The target was the small ribosomal subunit protein eS24 from Methanothermobacter, or possibly one domain of it. The site took in strands, loops and a helical stretch, and the binder was a nanobody.

Target sequence: MEIKITDEKENPLLSRTEIKFECLYHGEPTPKILEVKKKLVAMLNSDKDLLVVDALKPYFGEGKAKGYAKLYQDKKALEEIEQKHVIEKNLEEKMETEGEE

Starting nanobody: QVQLVETGGGLVQPGGSLRLSCTASGFTVSNYAMTWYRQAPGKQRELVAVIPAKSDKTNYTDSVRGRFTISRDNTKNMVYLQMNSLKPEDTAVYYCNVDGGYSWGQGTQVTVSS

In silico complex, binder last:
């Protein structure tokens, strides 16, 4: 898959950068959140513990999805500001334990 | 279906006060960061104030700090912006939005003019 960052805006009031992107995956299944996160972390040369993927919304029939991610300035900001369910879906080990139910 | 309706704008003289209201439906405001933005004619939409999810650690852009207060009422599912000591530079259409929101309401016009 390929990621095209379409907008980056700093939000100093929330101590983060808000990132809009497109994810291109022609002929493949829609990528998982953690796959997208891993690639974004690499593209932005960022810390995986500071970046969360909030949403990935597929376009019908186009092999691409619209995405929203947030890169926090530090872990304290992320833990104080970010929603619990967004944090949880961005945890690598959490995805494995969710499958046991 | 997330919906946000801004009300409370109007014409006010410099030094005056207004309280803006944001009525939310389709989600619970305490579960999300809520933000006020504003857009003056010919300018980009800018951040004004934020109230984080399940927290009272509000924050403000420097030009309104000490004059504006963001708050929420969980029983009414509403967010407020109390604006005091208004200046002509505060003239704009004011919008509220939810974290991760993709659509904007119509906003409420605030005009500060002598």
């Amino acid at each position: 898959m390929e990621i095209k960052i379409t907008d980056e805006k700093e939000n100093p009031l929330l101590s983060r950068t808000e990132i809009k992107f497109e994810c291109l995956y022609h002929g493949e299944p829609t990528p998982k959140i953690l796959e997208v996160k891993k690639k974004l972390v690499a593209m932005l040369n960022s810390d995986k513990d500071l970046l969360v993927v909030d949403a990935l919304k597929p376009y019908f029939g186009e092999g691409k999805a619209k995405g929203y991610a947030k890169l926090y300035q530090d872990k304290k900001a992320l833990e104080e500001i970010e929603q619990k369910h967004v944090i949880e879906k961005n945890l690598e080990e959490k995805m494995e334990t969710e499958g046991e139910e | 279906q997330v919906q946000l309706v801004e009300t409370g704008g109007g014409l006010v003289q410099p030094g005056g006060s207004l309280r803006l209201s944001c009525t939310a439906s389709g989600f619970t405001v305490s579960n999300y960061a809520m933000t006020w933005y504003r857009q003056a004619p010919g300018k980009q939409r800018e951040l004004v104030a934020v109230i984080p999810a399940k927290s009272d650690k509000t924050n403000y852009t420097d030009s309104v700090r000490g004059r504006f207060t963001i708050s929420r009422d969980n029983t009414k599912n509403m967010v407020y912006l109390q604006m005091n000591s208004l200046k002509p530079e505060d003239t704009a259409v004011y919008y509220c939005n939810v974290d991760g929101g993709y659509s904007w309401g119509q906003g409420t016009q605030v005009t500060v003019s002598s």

Numbering ran sequentially along each chain, with no antibody scheme applied. On the target, the site included a loop at P12 to L14, a strand face bearing R16, K20, D54, K66, Y68 and K70, and a helix ending at I81, followed by E82 and Q83. All structures and binding outcomes here were computed predictions, not measurements. Each trial changed the parent, the best design so far, and only improvements were kept. Changed residues were always the binder's.

Trial 1 made Y102W in CDR3, where the tyrosine packed against target K66. Predicted affinity was higher, and the variant became the parent. The tryptophan lay across target K20, A55, K57, K66, G67 and Y68, while the binder's backbone at D99 and G100 gained hydrogen bonds to target R16, Y68 and K20. The broader ring probably suited a surface formed largely by lysine methylenes and a tyrosine.

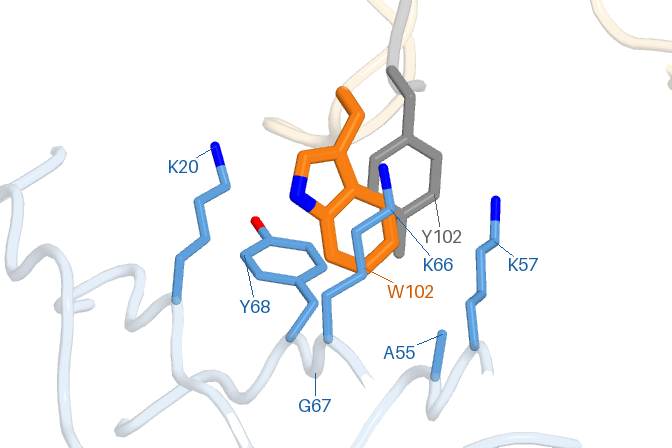
Y102W with target K20, K57, K66 and Y68, showing the old side chain in gray, the new in orange and target residues in blue. Here and below, any dashes link polar atoms that lie close in one sampled model; the discussion ignores those that don't recur across predictions.

Trial 2 tested A33Y in CDR1, replacing an alanine that rested on target L14. It underperformed badly in silico. No reliable complex emerged, perhaps because a large, rigid ring could not fit there.

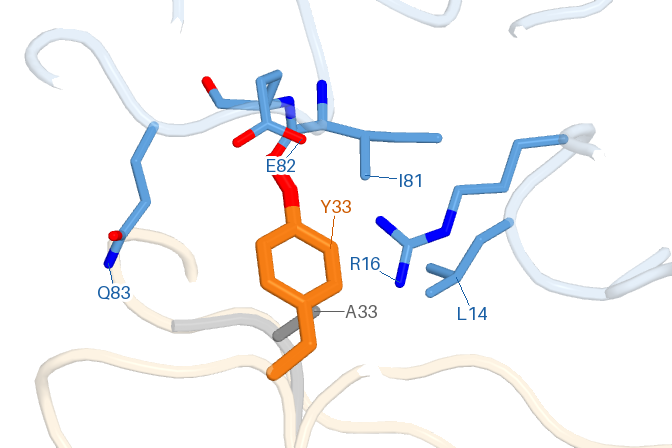
A33Y with target L14, R16 and I81.

Trial 3 combined N31D/A53N/N59I/G101D across the three CDRs. N31 hydrogen-bonded through its backbone to target Q83, which A53 grazed; N59 packed on target L13, and G101 brushed target K20 and Y68. Predicted affinity was far lower. With no dependable pose, the loss could not be traced to one change.

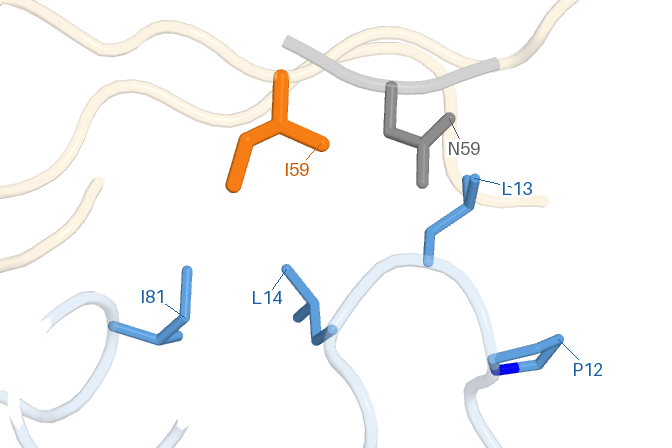
N59I with target P12, L13 and L14.

Trial 4 made V50I/A53V in CDR2, where V50 sat against target L13 and L14 and A53 skimmed target Q83. The pair fell far below the parent in silico, and its placement was uncertain. Both changes added bulk, so crowding was plausible at either position.

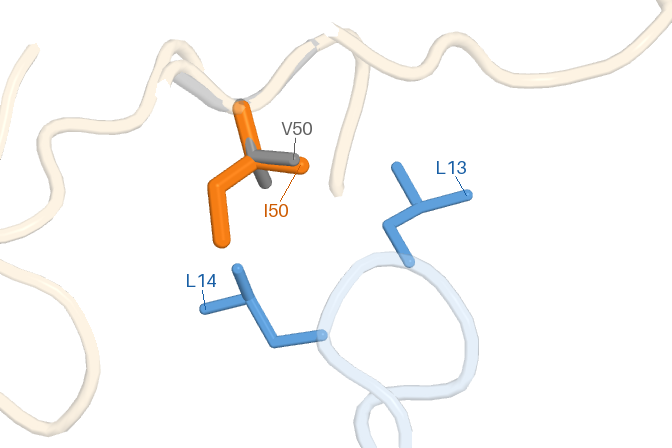
V50I with target L13 and L14, the variant laid onto the parent's pose.

Trial 5 introduced N31G/A33L/K57R/G101S. The old residues supplied, respectively, a backbone bond to target Q83, packing on target L14, a salt bridge to target E80 and light contact with target K20 and Y68. Predicted affinity was about the same. L33 reached both target L14 and Q83, and R57 kept the bridge, but G31 made only glancing contact, S101 made no steady contact, and CDR3 lost backbone bonds. Gains and losses may have cancelled. Position 33 could apparently hold leucine, at least in this company.

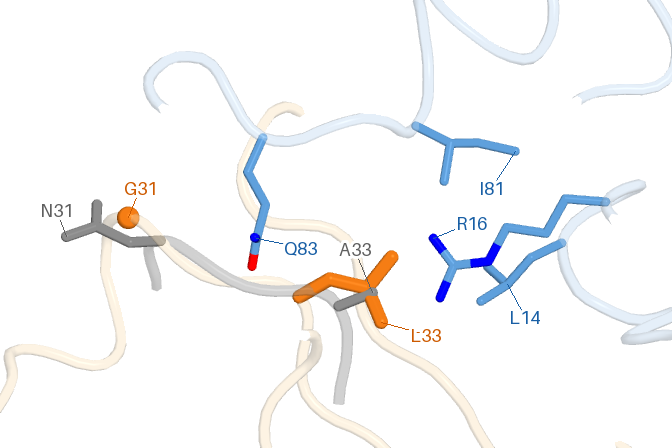
A33L and N31G with target L14, I81 and Q83.

Trial 6 tried N31S alone, at the residue whose backbone bonded to target Q83. The variant matched the parent in silico. Serine only grazed Q83, suggesting that the bond contributed little.

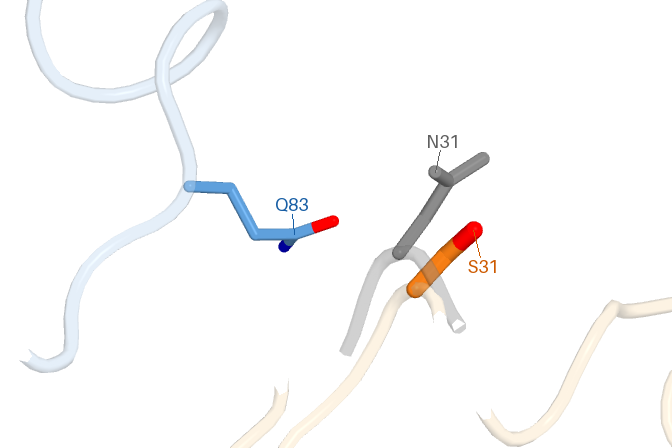
N31S with target Q83.

Trial 7 made G101A, where the glycine lightly touched target K20 and Y68. Predicted affinity hardly moved. A101 formed a backbone bond to target K20 as the binder's G100 lost one. The binder's D99 gave up its backbone bonds, gained another hydrogen bond to target Y68 and neared the like-charged target E18. The loop seemed to rearrange without net benefit.

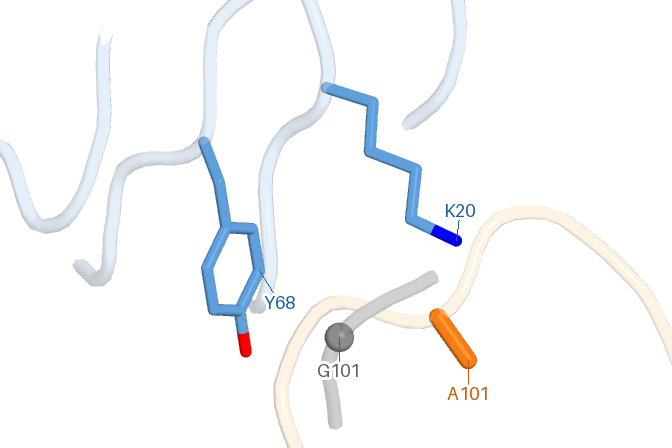
G101A with target K20 and Y68.

Trial 8 paired Y32R/P52L. Y32 in CDR1 scarcely reached target Q83, and P52 in CDR2 had no steady contact. The pair outperformed the parent in silico and replaced it. R32 packed on target Q83, and L52 on target E80 and I81. Leucine plausibly supplied a nonpolar partner for the helix, although neither change was tested alone.

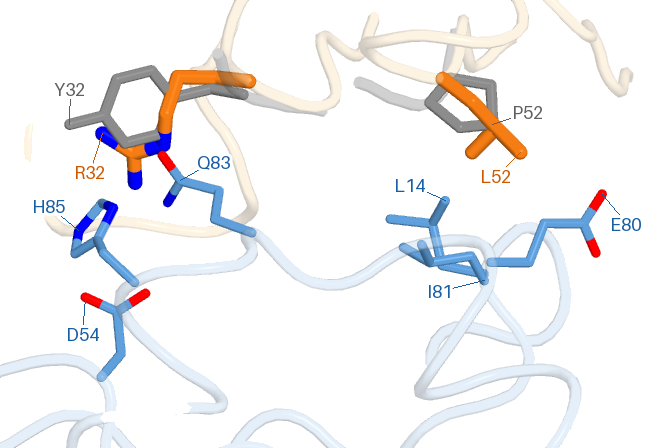
P52L and Y32R with target E80, I81 and Q83.

Trial 9 made V50E/D99N. V50 packed on target L13 and L14; D99 in CDR3 formed salt bridges with target R16 and K70, while lying near the acidic target D54 and E82. Predicted affinity was much lower, and no convincing pose remained. Placing a charge against leucines or removing the charge behind the bridges could each have been responsible.

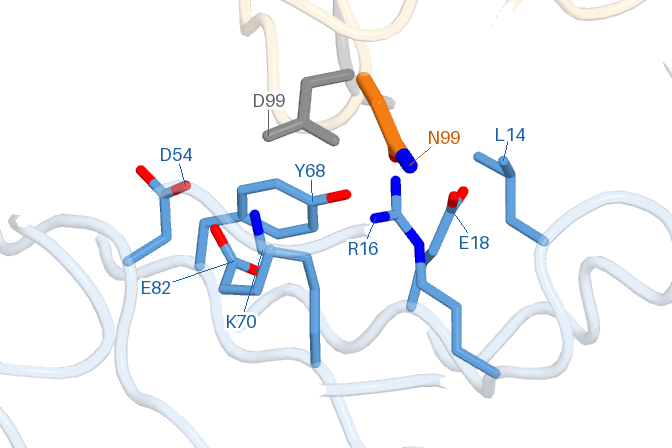
D99N with target R16, D54, K70 and E82, the variant laid onto the parent's pose.

Trial 10 tested L52M/G101R, at the leucine against target E80 and I81 and the glycine brushing target K20 and Y68. It performed about as well as the parent in silico. M52 retained only target I81. R101 packed on target Y68 and bridged to target D54, but also approached target K57, whose positive charge may have offset the gain.

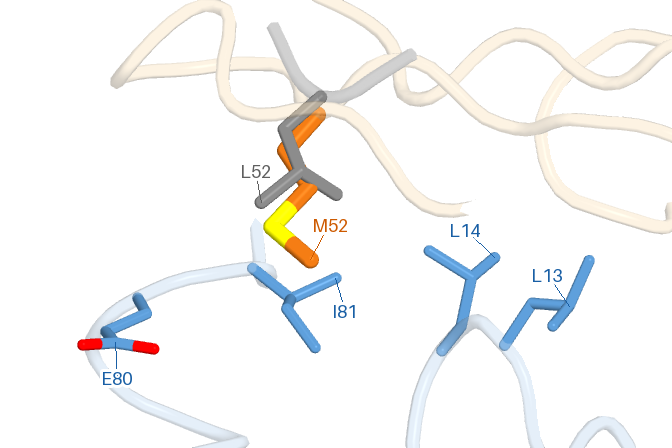
L52M with target E80 and I81.

Trial 11 combined A33Y/G101F, where the alanine touched target L14 and the glycine skimmed target K20 and Y68. Predicted affinity was far lower, with no trustworthy pose. A33Y had done the same alone, so the result said little about phenylalanine.

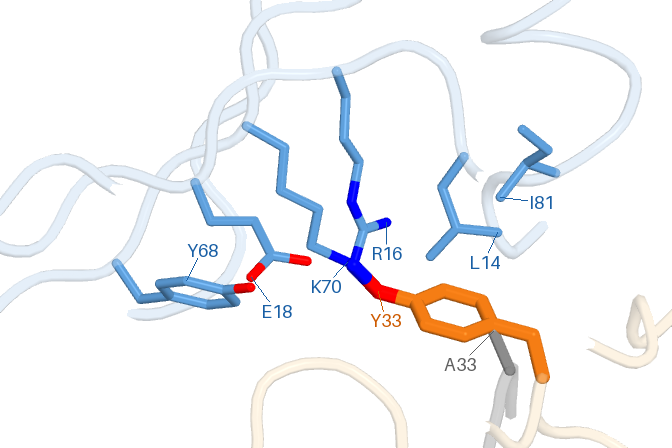
A33Y with target L14, R16 and I81.

Trial 12 made N59H in CDR2, where the asparagine packed on target L13. The variant was level with the parent in silico. Histidine packed on target L14 instead. The binder's R32 traded target Q83 for a bridge to target D54, its N31 and A53 engaged Q83, and its A33 and L52 each lost a contact. This looked like an even exchange.

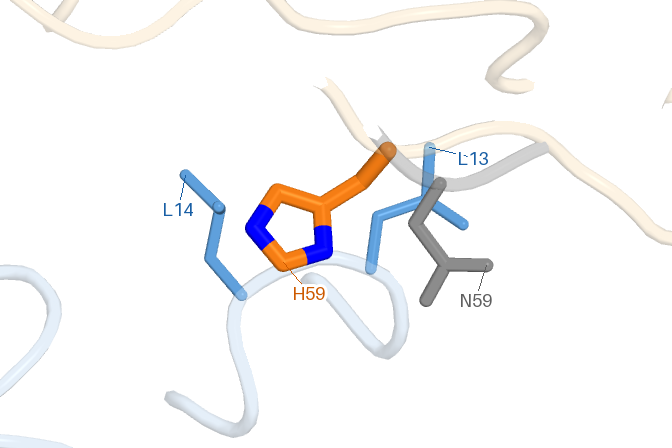
N59H with target L13 and L14.

Trial 13 made the reversion W102Y, at the ring spanning the target's strands from K20 to Y68. Predicted affinity was lower. Tyrosine kept target K20, K66 and G67 and hydrogen-bonded to the G67 backbone, but lost target A55, K57 and Y68. As in trial 1, broad coverage appeared to matter, here more than an added hydrogen bond.

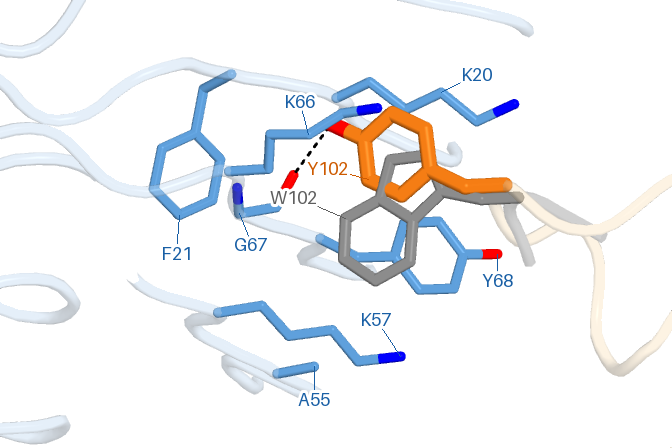
W102Y with target K20, K57, K66, G67 and Y68.

Trial 14 introduced N31Q/V50F/L52F/D99K. N31 grazed target Q83, V50 and L52 covered target L13, L14, E80 and I81, and D99 bridged to target R16 and K70. The variant underperformed severely in silico and could not be placed reliably. Lysine would be expected to repel the aspartate's former partners, though the new rings might also have crowded the interface.

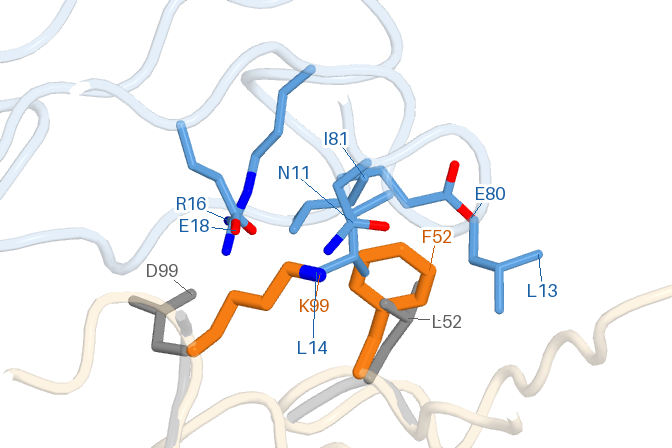
D99K and L52F with target R16, E80 and I81, the variant laid onto the parent's pose.

Trial 15 made V50F/L52Q/N59Y/W102Y. V50 and N59 met the target's leucine loop, L52 its helix and W102 its strand face. Predicted affinity was much lower. The pose shifted: F50 held only target L14, Y59 covered both leucines, Q52 scarcely reached the helix, and Y102 covered less of the strands. W102Y had been costly alone, and the other changes probably deepened the loss.

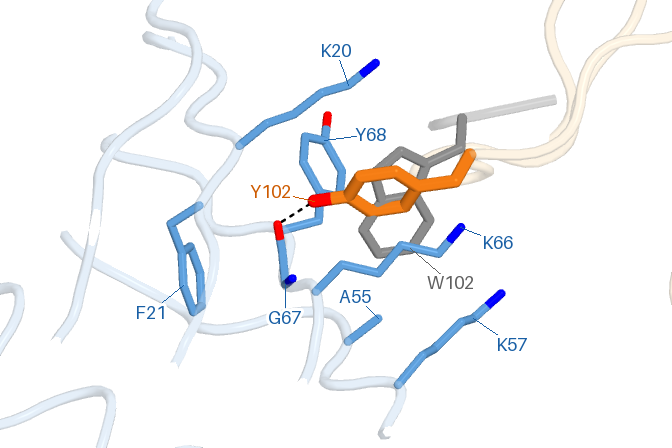
W102Y with target K20, K66, G67 and Y68.

Trial 16 paired L52I/G100A. L52 packed on target E80 and I81, and the G100 backbone bonded to target K20 and Y68. In silico, it underperformed by a wide margin. I52 packed on target L14 and I81, and A100 on target Y68, but the binder's backbone bonds at both 99 and 100 disappeared. Even a methyl group may have disturbed this close approach, though isoleucine could have shared the blame.

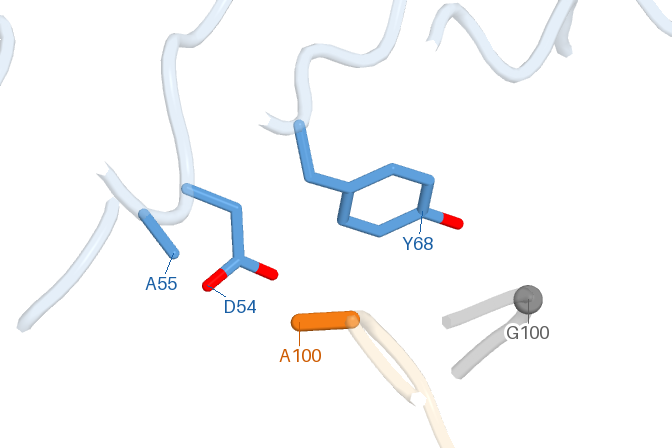
G100A with target D54, A55 and Y68, the parent laid onto the variant's pose.

Trial 17 tested A33S/G100H, changing the alanine on target L14 and the glycine bonded to target K20 and Y68. Predicted affinity was far lower, and no credible complex formed. This fitted a need for glycine at 100, without clearing the serine.

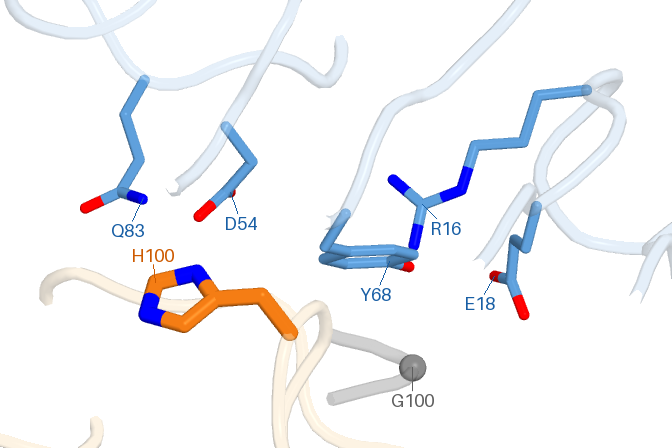
G100H with target R16, D54 and Y68, the variant laid onto the parent's pose.

Trial 18 combined N31R/V50T/S55G/N59H. N31 brushed target Q83, V50 packed on target L13 and L14, S55 in CDR2 had no steady contact, and N59 packed on L13. The variant outperformed the parent in silico and was kept. R31 made a backbone bond to target Q83, T50 and H59 packed on target L14, H59 also bonded to the target L13 backbone, and G55 stayed clear. The binder's R32 bridged to target D54. Much of this had appeared with N59H alone, without benefit, so the contacts did not readily explain the gain.

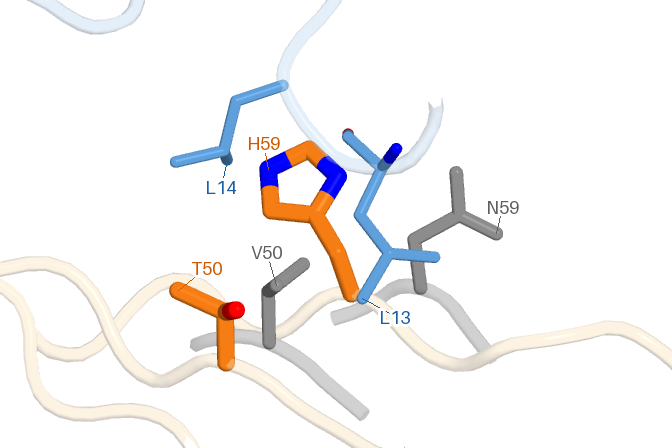
V50T and N59H with target L13 and L14.

That variant was the best overall, carrying N31R/Y32R/V50T/P52L/S55G/N59H/Y102W. Its predicted affinity was far higher than that of the starting design, and its interface was modelled with confidence.

Final nanobody: QVQLVETGGGLVQPGGSLRLSCTASGFTVSRRAMTWYRQAPGKQRELVATILAKGDKTHYTDSVRGRFTISRDNTKNMVYLQMNSLKPEDTAVYYCNVDGGWSWGQGTQVTVSS

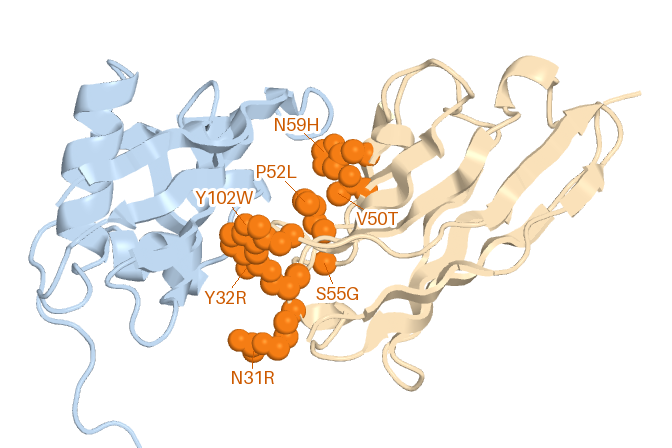
The final complex, with the target in pale blue, the binder in pale orange and side chains differing from the start as orange spheres.

The predictions favored, most clearly, tryptophan at binder position 102, spread over target K20, K57, K66, G67 and Y68. Beside it, they favored keeping aspartate at 99 for target R16 and K70 and glycine at 100, although neither was changed alone. Position 101 tolerated alanine and, in combinations, serine or arginine.

Around target L13, L14 and I81, the preferred binder offered framework L47, a valine-sized residue at 50, leucine at 52, and asparagine or histidine at 59. Arginine at 32 paired with target D54, while position 31 accepted varied side chains near target Q83. The predictions argued against tyrosine at 33 or 102 and, less certainly because those changes came in groups, against extra bulk or negative charge at 50, loss of the acid at 99 and any side chain at 100.